Side-chain substitutions in an antibody Fv directed at an AMP-binding enzyme domain

The surface covered by the binder was a patch of neighbouring loops and helix edges on an AMP-binding enzyme C-terminal domain-containing protein from Acidobacteriota. The binder was an antibody Fv, made of heavy-chain (HC) and light-chain (LC) variable domains. All structures were computed, and every effect on binding should be read as a prediction drawn from them.

Target sequence: MATGDKFFCDSEGYYHYCGRADDMLKVAGMWVSPMEVENALLGHPYIAEAAVVGATDERGLSYSVAHVVLRGNAQGSEKLAAEICEHVKARLVSYKVPREVRFCAELPKTVTGKIQRFKLRGA

Starting design: VH: EVQLVQSGAEVKKPGASVKVSCEASGYNFAKRGINWVRQATGQGPEWMGWMSLKYEVIGYAQKFQGRVTLTGDTSISTAYMELSSLRSEDTAVYYCARSFARRGGSNDLYFDLWGRGTLVTVSS VL: DIVMTQSPSILSASVGDRVTITCRASQTIKNYLAWYQQKPAEAPKLLIYKASSLYSGVPSRFSGSGSGTEFTLTISSLQPDDFGIYYCQQHYGSTINFGQGTKVEIK

The two are predicted to dock like this:
Amino acid sequence: MATGDKFFCDSEGYYHYCGRADDMLKVAGMWVSPMEVENALLGHPYIAEAAVVGATDERGLSYSVAHVVLRGNAQGSEKLAAEICEHVKARLVSYKVPREVRFCAELPKTVTGKIQRFKLRGA
Amino acid sequence: EVQLVQSGAEVKKPGASVKVSCEASGYNFAKRGINWVRQATGQGPEWMGWMSLKYEVIGYAQKFQGRVTLTGDTSISTAYMELSSLRSEDTAVYYCARSFARRGGSNDLYFDLWGRGTLVTVSS
Amino acid sequence: DIVMTQSPSILSASVGDRVTITCRASQTIKNYLAWYQQKPAEAPKLLIYKASSLYSGVPSRFSGSGSGTEFTLTISSLQPDDFGIYYCQQHYGSTINFGQGTKVEIK
């Protein structure tokens, strides 16, 4: 393979695409663009930064998790997490809505400021 | 008319607390974020924190964490900022400011409506 | 926190001059930058948002440009009403930071 694309295989035998820019996630057999979901999240008035990654539940099923930094150093809440999901649901098809929203003080970044999504997997 | 009306100037001694009010009129108070910004003479503005009553969300600048408390009362469209353990360095004009919302959806943290400011003087 | 550094600190110009004010961020803030004007004894007023979008009611002689770490505010033909202090403000990160200001004085 003469590409920079990388995959990992979960415990259920599903391959998860984890290569470079605009990497697609496969969630319950459906392709989900992290960038598309992140763009929708960043349209929310209280979201400063967002990173969408894949995760695997106890049954080995893949789902998406939104890691969100709120504007103004705000603390997250269940109410806000639900509203953020409604925000995405109003803009994207239902299977692209993150199953989980996690609030973070910061996202891991390279020295050049690029978000290091691989560090969020398995968190 | 759309406006934010702040309480009057206050003179305080070191160690005391001050509570500044900000009454909104002419728009739906609960649907827009309220920010607090202070400015000492000859210096740039310094953001202190903000709140959203709709989402019950409050954020504080780290510098003020533990000393500032933001509250609001939707029944009278009023936000409050309380700053405790005052020092002479806290002498400043304190502004409330509304978060900007553009047509087309995002509620960016630009401040399109400001109160006139409340001078708080802390002197021994 | 993202350090916002404005230059110059003080700018003296004549009515009719083209005036340019620079704001630099310590890290990329993309286009999440606003410009404000503050006249003596008044609150700041929003001029420009999203680096280059003119706020409603602001005269067209004001314009903004830039992205990433370097931004400019330009007044194409300075008017007497334009003296005062100008601030840039970022909201890209989890905090909000202002520059320290540029005072525009009319000669």

Numbering runs sequentially along each chain, and residues without an HC or LC label belong to the target. Initially, HC Trp50 lay against Tyr46 and the loop from Arg71 to Ala74, HC Tyr55 covered Tyr46, Leu80 and Glu83, and both third CDRs reached Arg71. Each round modified the baseline, meaning the best design up to that point.

Round 1 made LC H91L in CDR-L3, where the histidine's backbone was hydrogen bonded to Arg71. Introducing it was predicted to raise binding, and it entered the baseline. Leucine kept the backbone bond, and LC Tyr32 now packed against Arg71, so the benefit may have come from rearranging neighbours around the arginine.

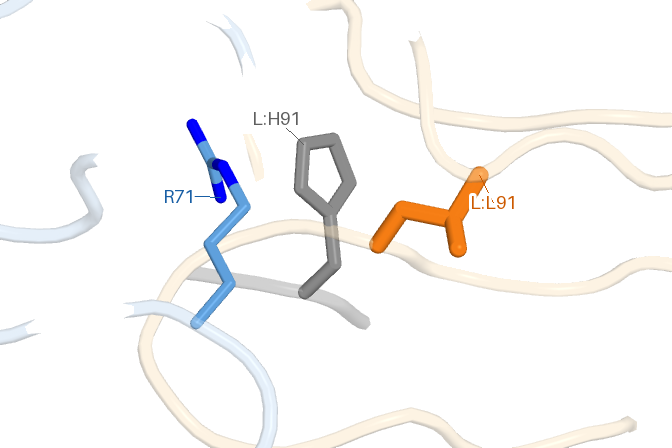
LC H91L beside Arg71, with the old side chain in gray, the new one in orange and the target in blue. The close-ups each come from a single predicted structure, whose polar contacts are dashed; the text follows the consensus of the predictions, so the two can differ.

Round 2 tested HC S106G, at a CDR-H3 serine with no stable target contact. In the model, the variant bound about as strongly as the baseline, which was retained. Glycine made no lasting contact either, suggesting that the hydroxyl was dispensable.

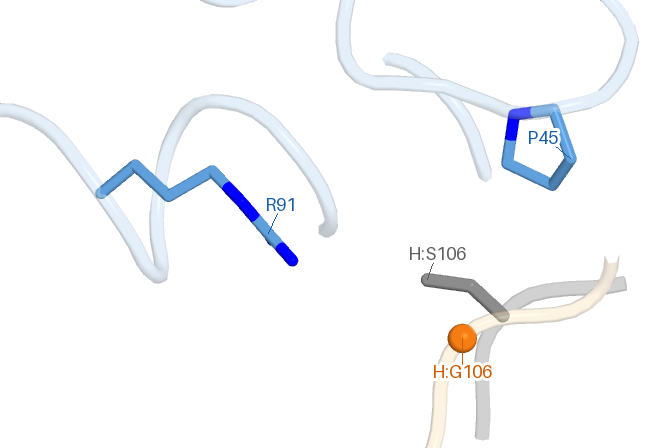
HC S106G with Pro45 and Arg91 of the target.

Round 3 combined HC G59K/LC Y92A. The CDR-H2 glycine grazed Gly72, Asn73 and Ala74, and the CDR-L3 tyrosine grazed Arg71. With this pair, predicted affinity fell sharply, and both were discarded. The complex could not be modelled with confidence. Lysine may have crowded the target loop, but the two effects could not be separated.

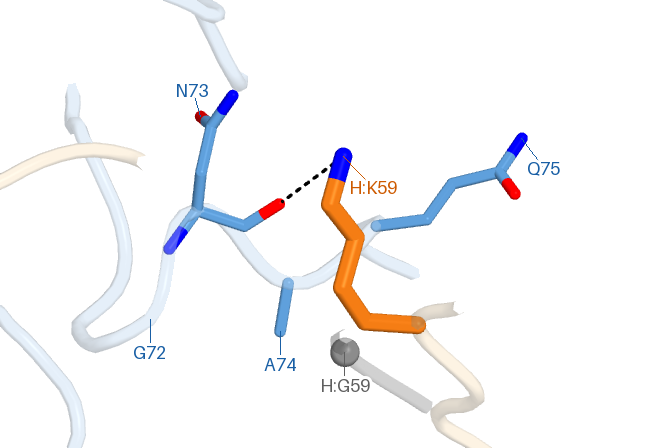
HC G59K with target residues Gly72 to Gln75.

Round 4 placed HC G59D alone at the same glycine beside Gly72 to Ala74. Once it was in the sequence, computed affinity was far lower, and glycine stayed. Again no reliable binding arrangement emerged. Since variants of opposite charge both fared badly, a lack of room seemed likelier than an electrostatic cause.

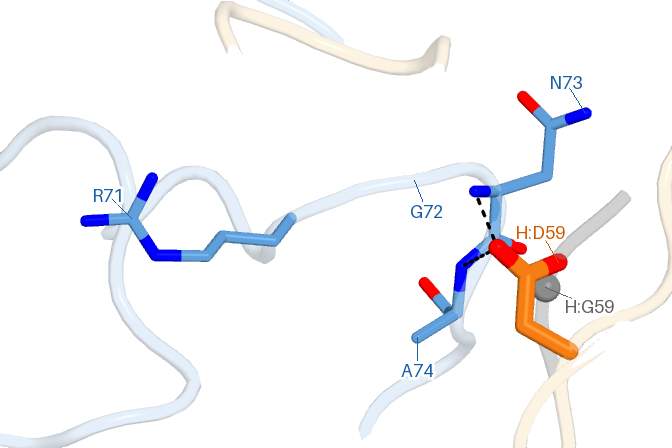
HC G59D with target residues Arg71 to Ala74.

Round 5 made LC Y92I, replacing the tyrosine at the edge of Arg71. Predicted affinity showed no real departure from the baseline, and the substitution was not kept. The isoleucine's backbone bonded to Arg71 and HC Leu109 reached Tyr46, while LC Tyr32 left Arg71. These changes may have cancelled out.

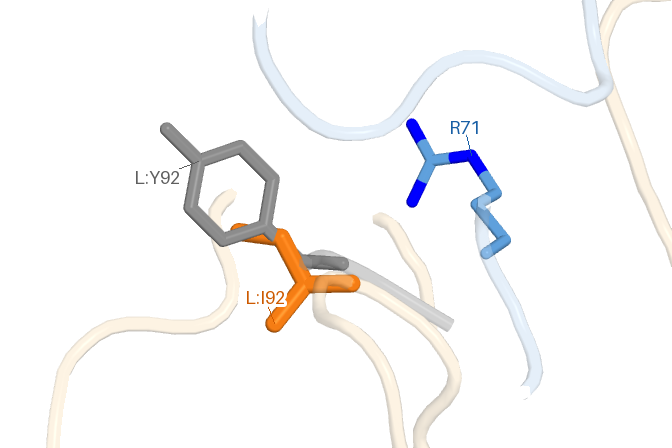
LC Y92I next to Arg71.

Round 6 tested HC R103P, at a CDR-H3 arginine that held no consistent contact. Introducing it was expected to strengthen binding, and it was carried forward. Proline packed against Tyr46 and Glu83, although LC Tyr32 lost its packing on Arg71. Proline rings sit well against aromatic side chains, and this one may also have stiffened the loop in a useful shape.

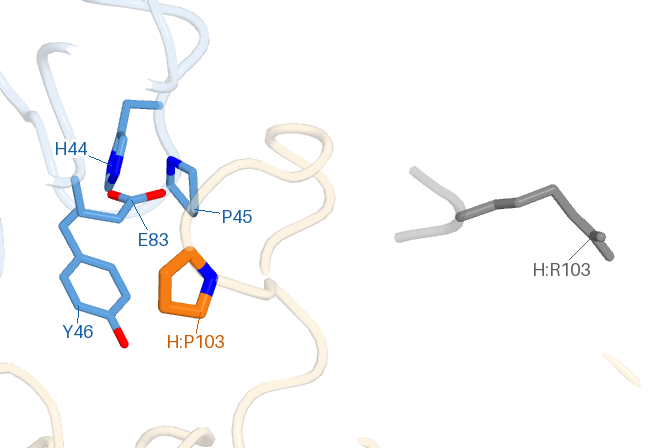
HC R103P with His44, Pro45, Tyr46 and Glu83, the old binder overlaid on the new pose.

Round 7 made HC Y55Q in CDR-H2. The tyrosine rested on Leu80 and Glu83, with its backbone bonded to Ser77. The variant was predicted to bind less strongly than the baseline and was dropped. Glutamine kept the Ser77 and Leu80 contacts and touched Tyr46, and LC Tyr32 returned to Arg71, but the Glu83 contact disappeared. A flexible amide probably covered the helix less well than a broad ring.

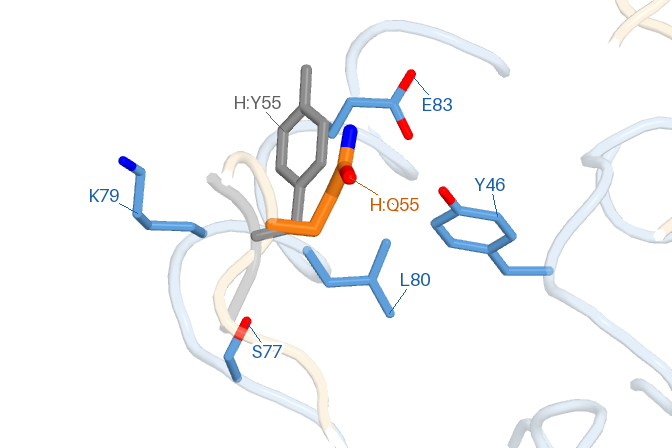
HC Y55Q among Tyr46, Ser77, Lys79, Leu80 and Glu83.

Round 8 combined HC G33P/W50P. The CDR-H1 glycine brushed Tyr46, while the CDR-H2 tryptophan packed against Tyr46 and Ala74 and bonded to the Arg71 backbone. With both prolines, modelled affinity fell steeply, and neither was kept. No trustworthy complex was obtained. Loss of the indole or backbone strain at either site could have been responsible.

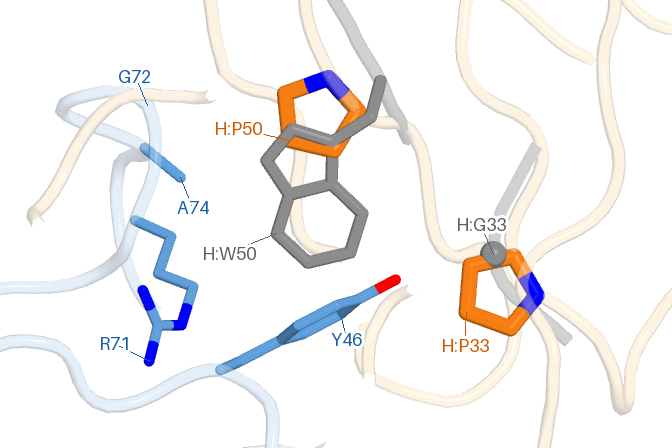
HC G33P/W50P with Tyr46, Arg71, Gly72 and Ala74.

Round 9 tested HC P103V, replacing the proline that lay against Tyr46 and Glu83. Once valine was in place, predicted affinity was lower, so proline remained. Like the original arginine, valine found no stable contact. Proline's shape or backbone restraint therefore appeared to matter more than hydrophobicity alone.

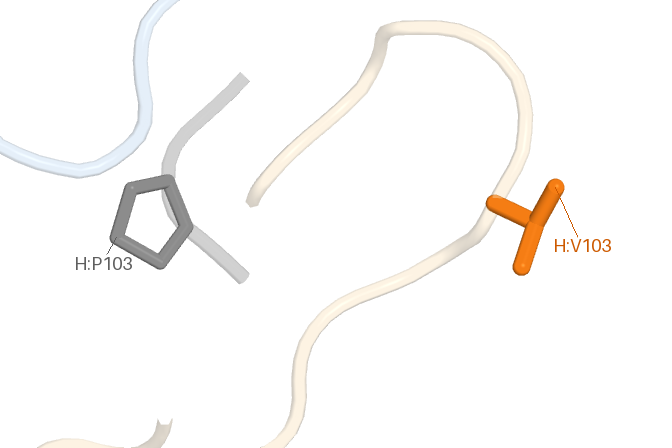
HC P103V with the old binder overlaid on the new pose and no target residue near enough to draw.

Round 10 made HC Y55P, at the tyrosine contacting Ser77, Leu80 and Glu83. Computed affinity showed a large decline from the baseline, and tyrosine was retained. The variant could not be placed confidently on the target. Proline removed the aromatic ring, as glutamine had, but also lacked a backbone NH and may have distorted CDR-H2, which could explain the heavier penalty.

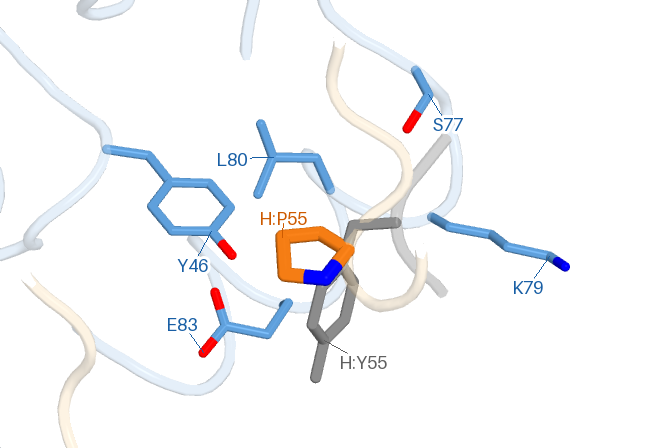
HC Y55P overlaid on the earlier design's pose, with Tyr46, Ser77, Lys79, Leu80 and Glu83.

Round 11 tested HC G105Y, at a CDR-H3 glycine in slight contact with Gly43 and Pro45. Introducing it was predicted to lower binding, and it was set aside. Tyrosine bonded to the Gly43 backbone and packed against Pro45, HC Leu109 left Pro45, and LC Tyr32 regained Arg71. These contacts did not explain the decline; the loop may have needed glycine's conformational freedom.

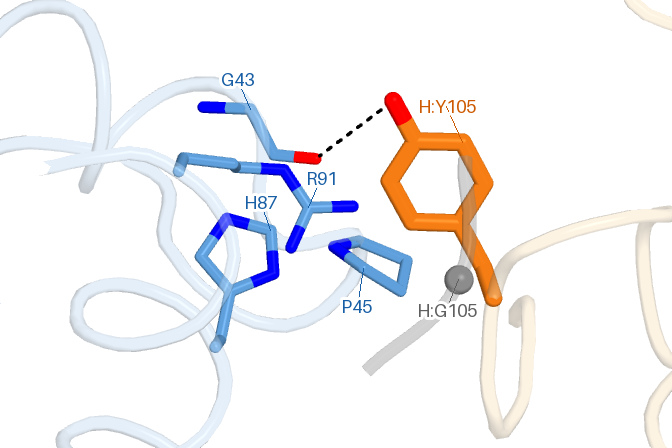
HC G105Y with Gly43, Pro45, His87 and Arg91 of the target.

Round 12 made HC W50S, replacing only the tryptophan that bridged Tyr46, Arg71 and Ala74. The variant was expected to bind far less strongly than the baseline and was discarded. Its position on the target was unresolved. Because no proline was involved this time, the result pointed to the indole itself, whose broad surface serine could not replace.

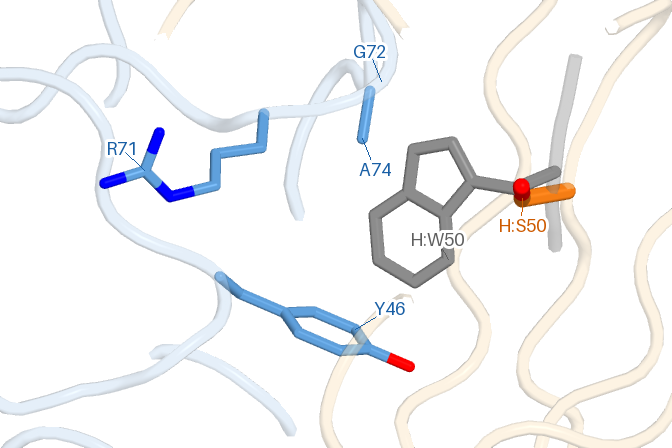
HC W50S with Tyr46, Arg71, Gly72 and Ala74.

Round 13 tested LC I96F, at a CDR-L3 isoleucine that had no steady hold on the target. With it, predicted affinity rose greatly, and the variant became the baseline. Phenylalanine packed against Arg71 and Gly72, LC Tyr32 and LC Tyr92 closed on Arg71, and the former also hydrogen bonded to it. HC Trp50 lost its Arg71 bond, HC Ser52 left Tyr46, and HC Leu109 left Pro45. The larger ring probably filled a gap and completed an aromatic pocket suited to arginine's flat, charged end.

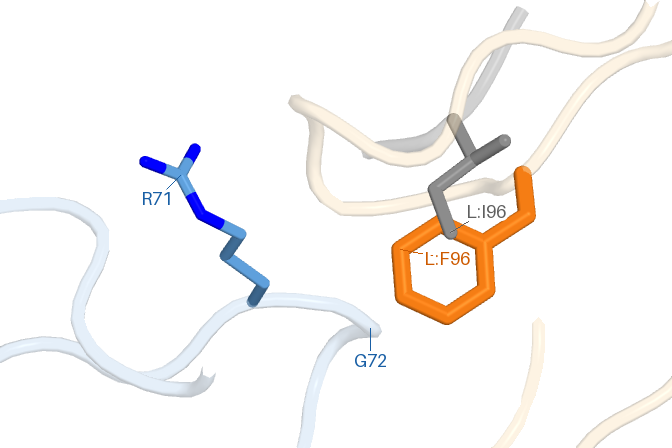
LC I96F beside Arg71 and Gly72.

Round 14 combined HC R32Y/S52N, in CDR-H1 and CDR-H2, where neither residue had a stable contact in the baseline. Once both were present, modelled affinity was higher, and they were carried forward. The asparagine packed against Tyr46 and hydrogen bonded to it, whereas the new tyrosine only grazed it. HC Pro103 settled against His44, Tyr46 and Glu83, while HC Tyr55 and HC Leu109 left Tyr46 and LC Tyr92 lost its Arg71 packing. A better fit around Tyr46 was plausible, but neither substitution could be credited separately.

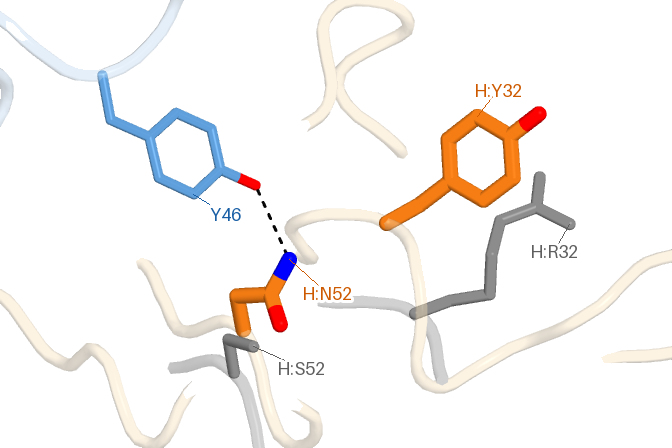
HC R32Y/S52N around Tyr46.

Round 15 paired HC A101P/S106G in CDR-H3. Both original residues brushed Pro45, and the alanine also brushed Tyr46. Predicted affinity did not depart appreciably from the baseline, which stood. Proline packed against Pro45, glycine skimmed Gly43 to Pro45, and HC Val57 reached Tyr46. HC Asn107 shifted its bond from Gly43 to Leu42 and left Pro45, and LC Tyr92 lost its Arg71 bond, so gains and losses seemed to balance.

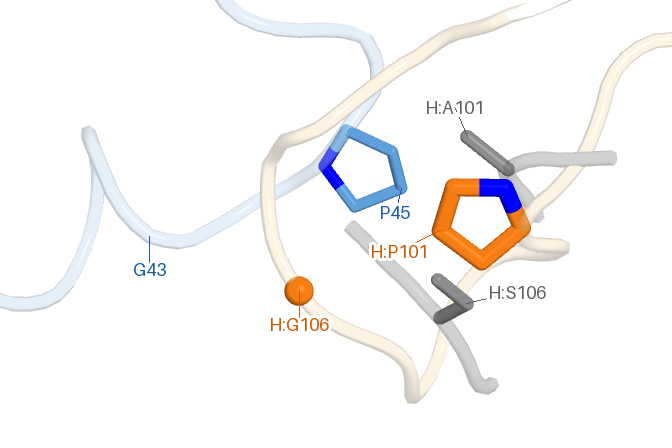
HC A101P/S106G with Gly43 and Pro45.

Round 16 made LC G93S, at a CDR-L3 glycine bonded backbone to backbone with Gly72. Introducing it was predicted to leave binding essentially intact, and it was not adopted. The serine only grazed Ala48, but LC Ser94 took over the bond to Gly72, which probably compensated.

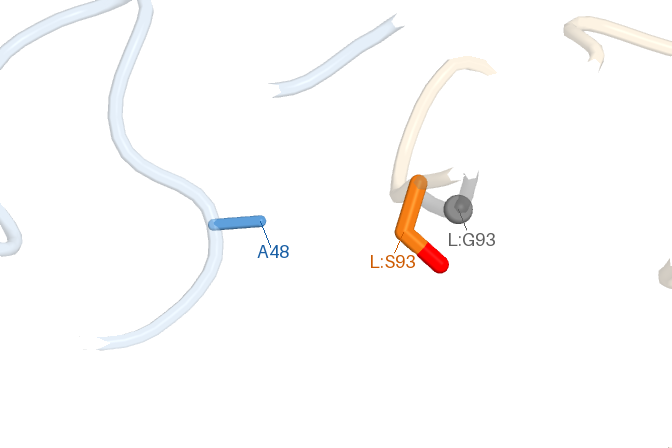
LC G93S near Ala48.

Round 17 tested HC A101P alone, at the alanine bordering Pro45 and Tyr46. The variant was computed to bind about as strongly as the baseline, which was kept. Proline again packed against Pro45, and the HC Gly33 backbone bonded to Tyr46. HC Asn107 rearranged its bonds around Leu42 and Gly43 and left Pro45, while HC Leu109 left Arg71. Contacts appeared to have been exchanged without net benefit.

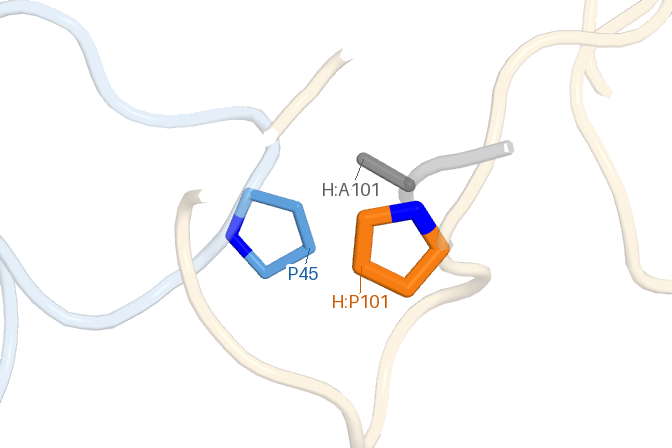
HC A101P next to Pro45.

The best design overall came from round 14 and carried HC R32Y/S52N/R103P and LC H91L/I96F. Its interface was modelled with confidence, and it was predicted to bind far more strongly than the starting design.

Final design: VH: EVQLVQSGAEVKKPGASVKVSCEASGYNFAKYGINWVRQATGQGPEWMGWMNLKYEVIGYAQKFQGRVTLTGDTSISTAYMELSSLRSEDTAVYYCARSFARPGGSNDLYFDLWGRGTLVTVSS VL: DIVMTQSPSILSASVGDRVTITCRASQTIKNYLAWYQQKPAEAPKLLIYKASSLYSGVPSRFSGSGSGTEFTLTISSLQPDDFGIYYCQQLYGSTFNFGQGTKVEIK

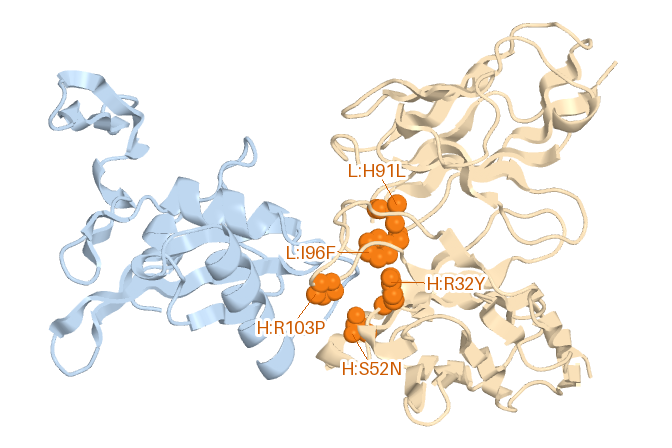
The final complex, with the target in pale blue, the binder in pale orange and side chains that differ from the start as orange spheres.

Taken together, the predictions favored aromatic side chains around Arg71 and Gly72, above all LC Phe96, supported by LC Tyr32 and with leucine at LC 91. They favored tryptophan at HC 50, spanning Tyr46, Gly72 and Ala74, and proline at HC 103 against His44, Tyr46 and Glu83. Asparagine at HC 52 supplied a hydrogen bond to Tyr46, although it was assessed only alongside HC Tyr32. Leu80 and Glu83 were best covered by tyrosine at HC 55, next to a salt bridge between HC Glu56 and Lys79. Backbone hydrogen bonds from CDR-L3 and the CDR-H2 region held the stretch from Arg71 to Ser77.

HC 101, HC 106, LC 92 and LC 93 tolerated the single substitutions tried, without predicted gain. The models argued against replacing the glycines at HC 59 and HC 105 with larger residues, removing the aromatic rings at HC 50 and HC 55, or exchanging HC Pro103 for valine.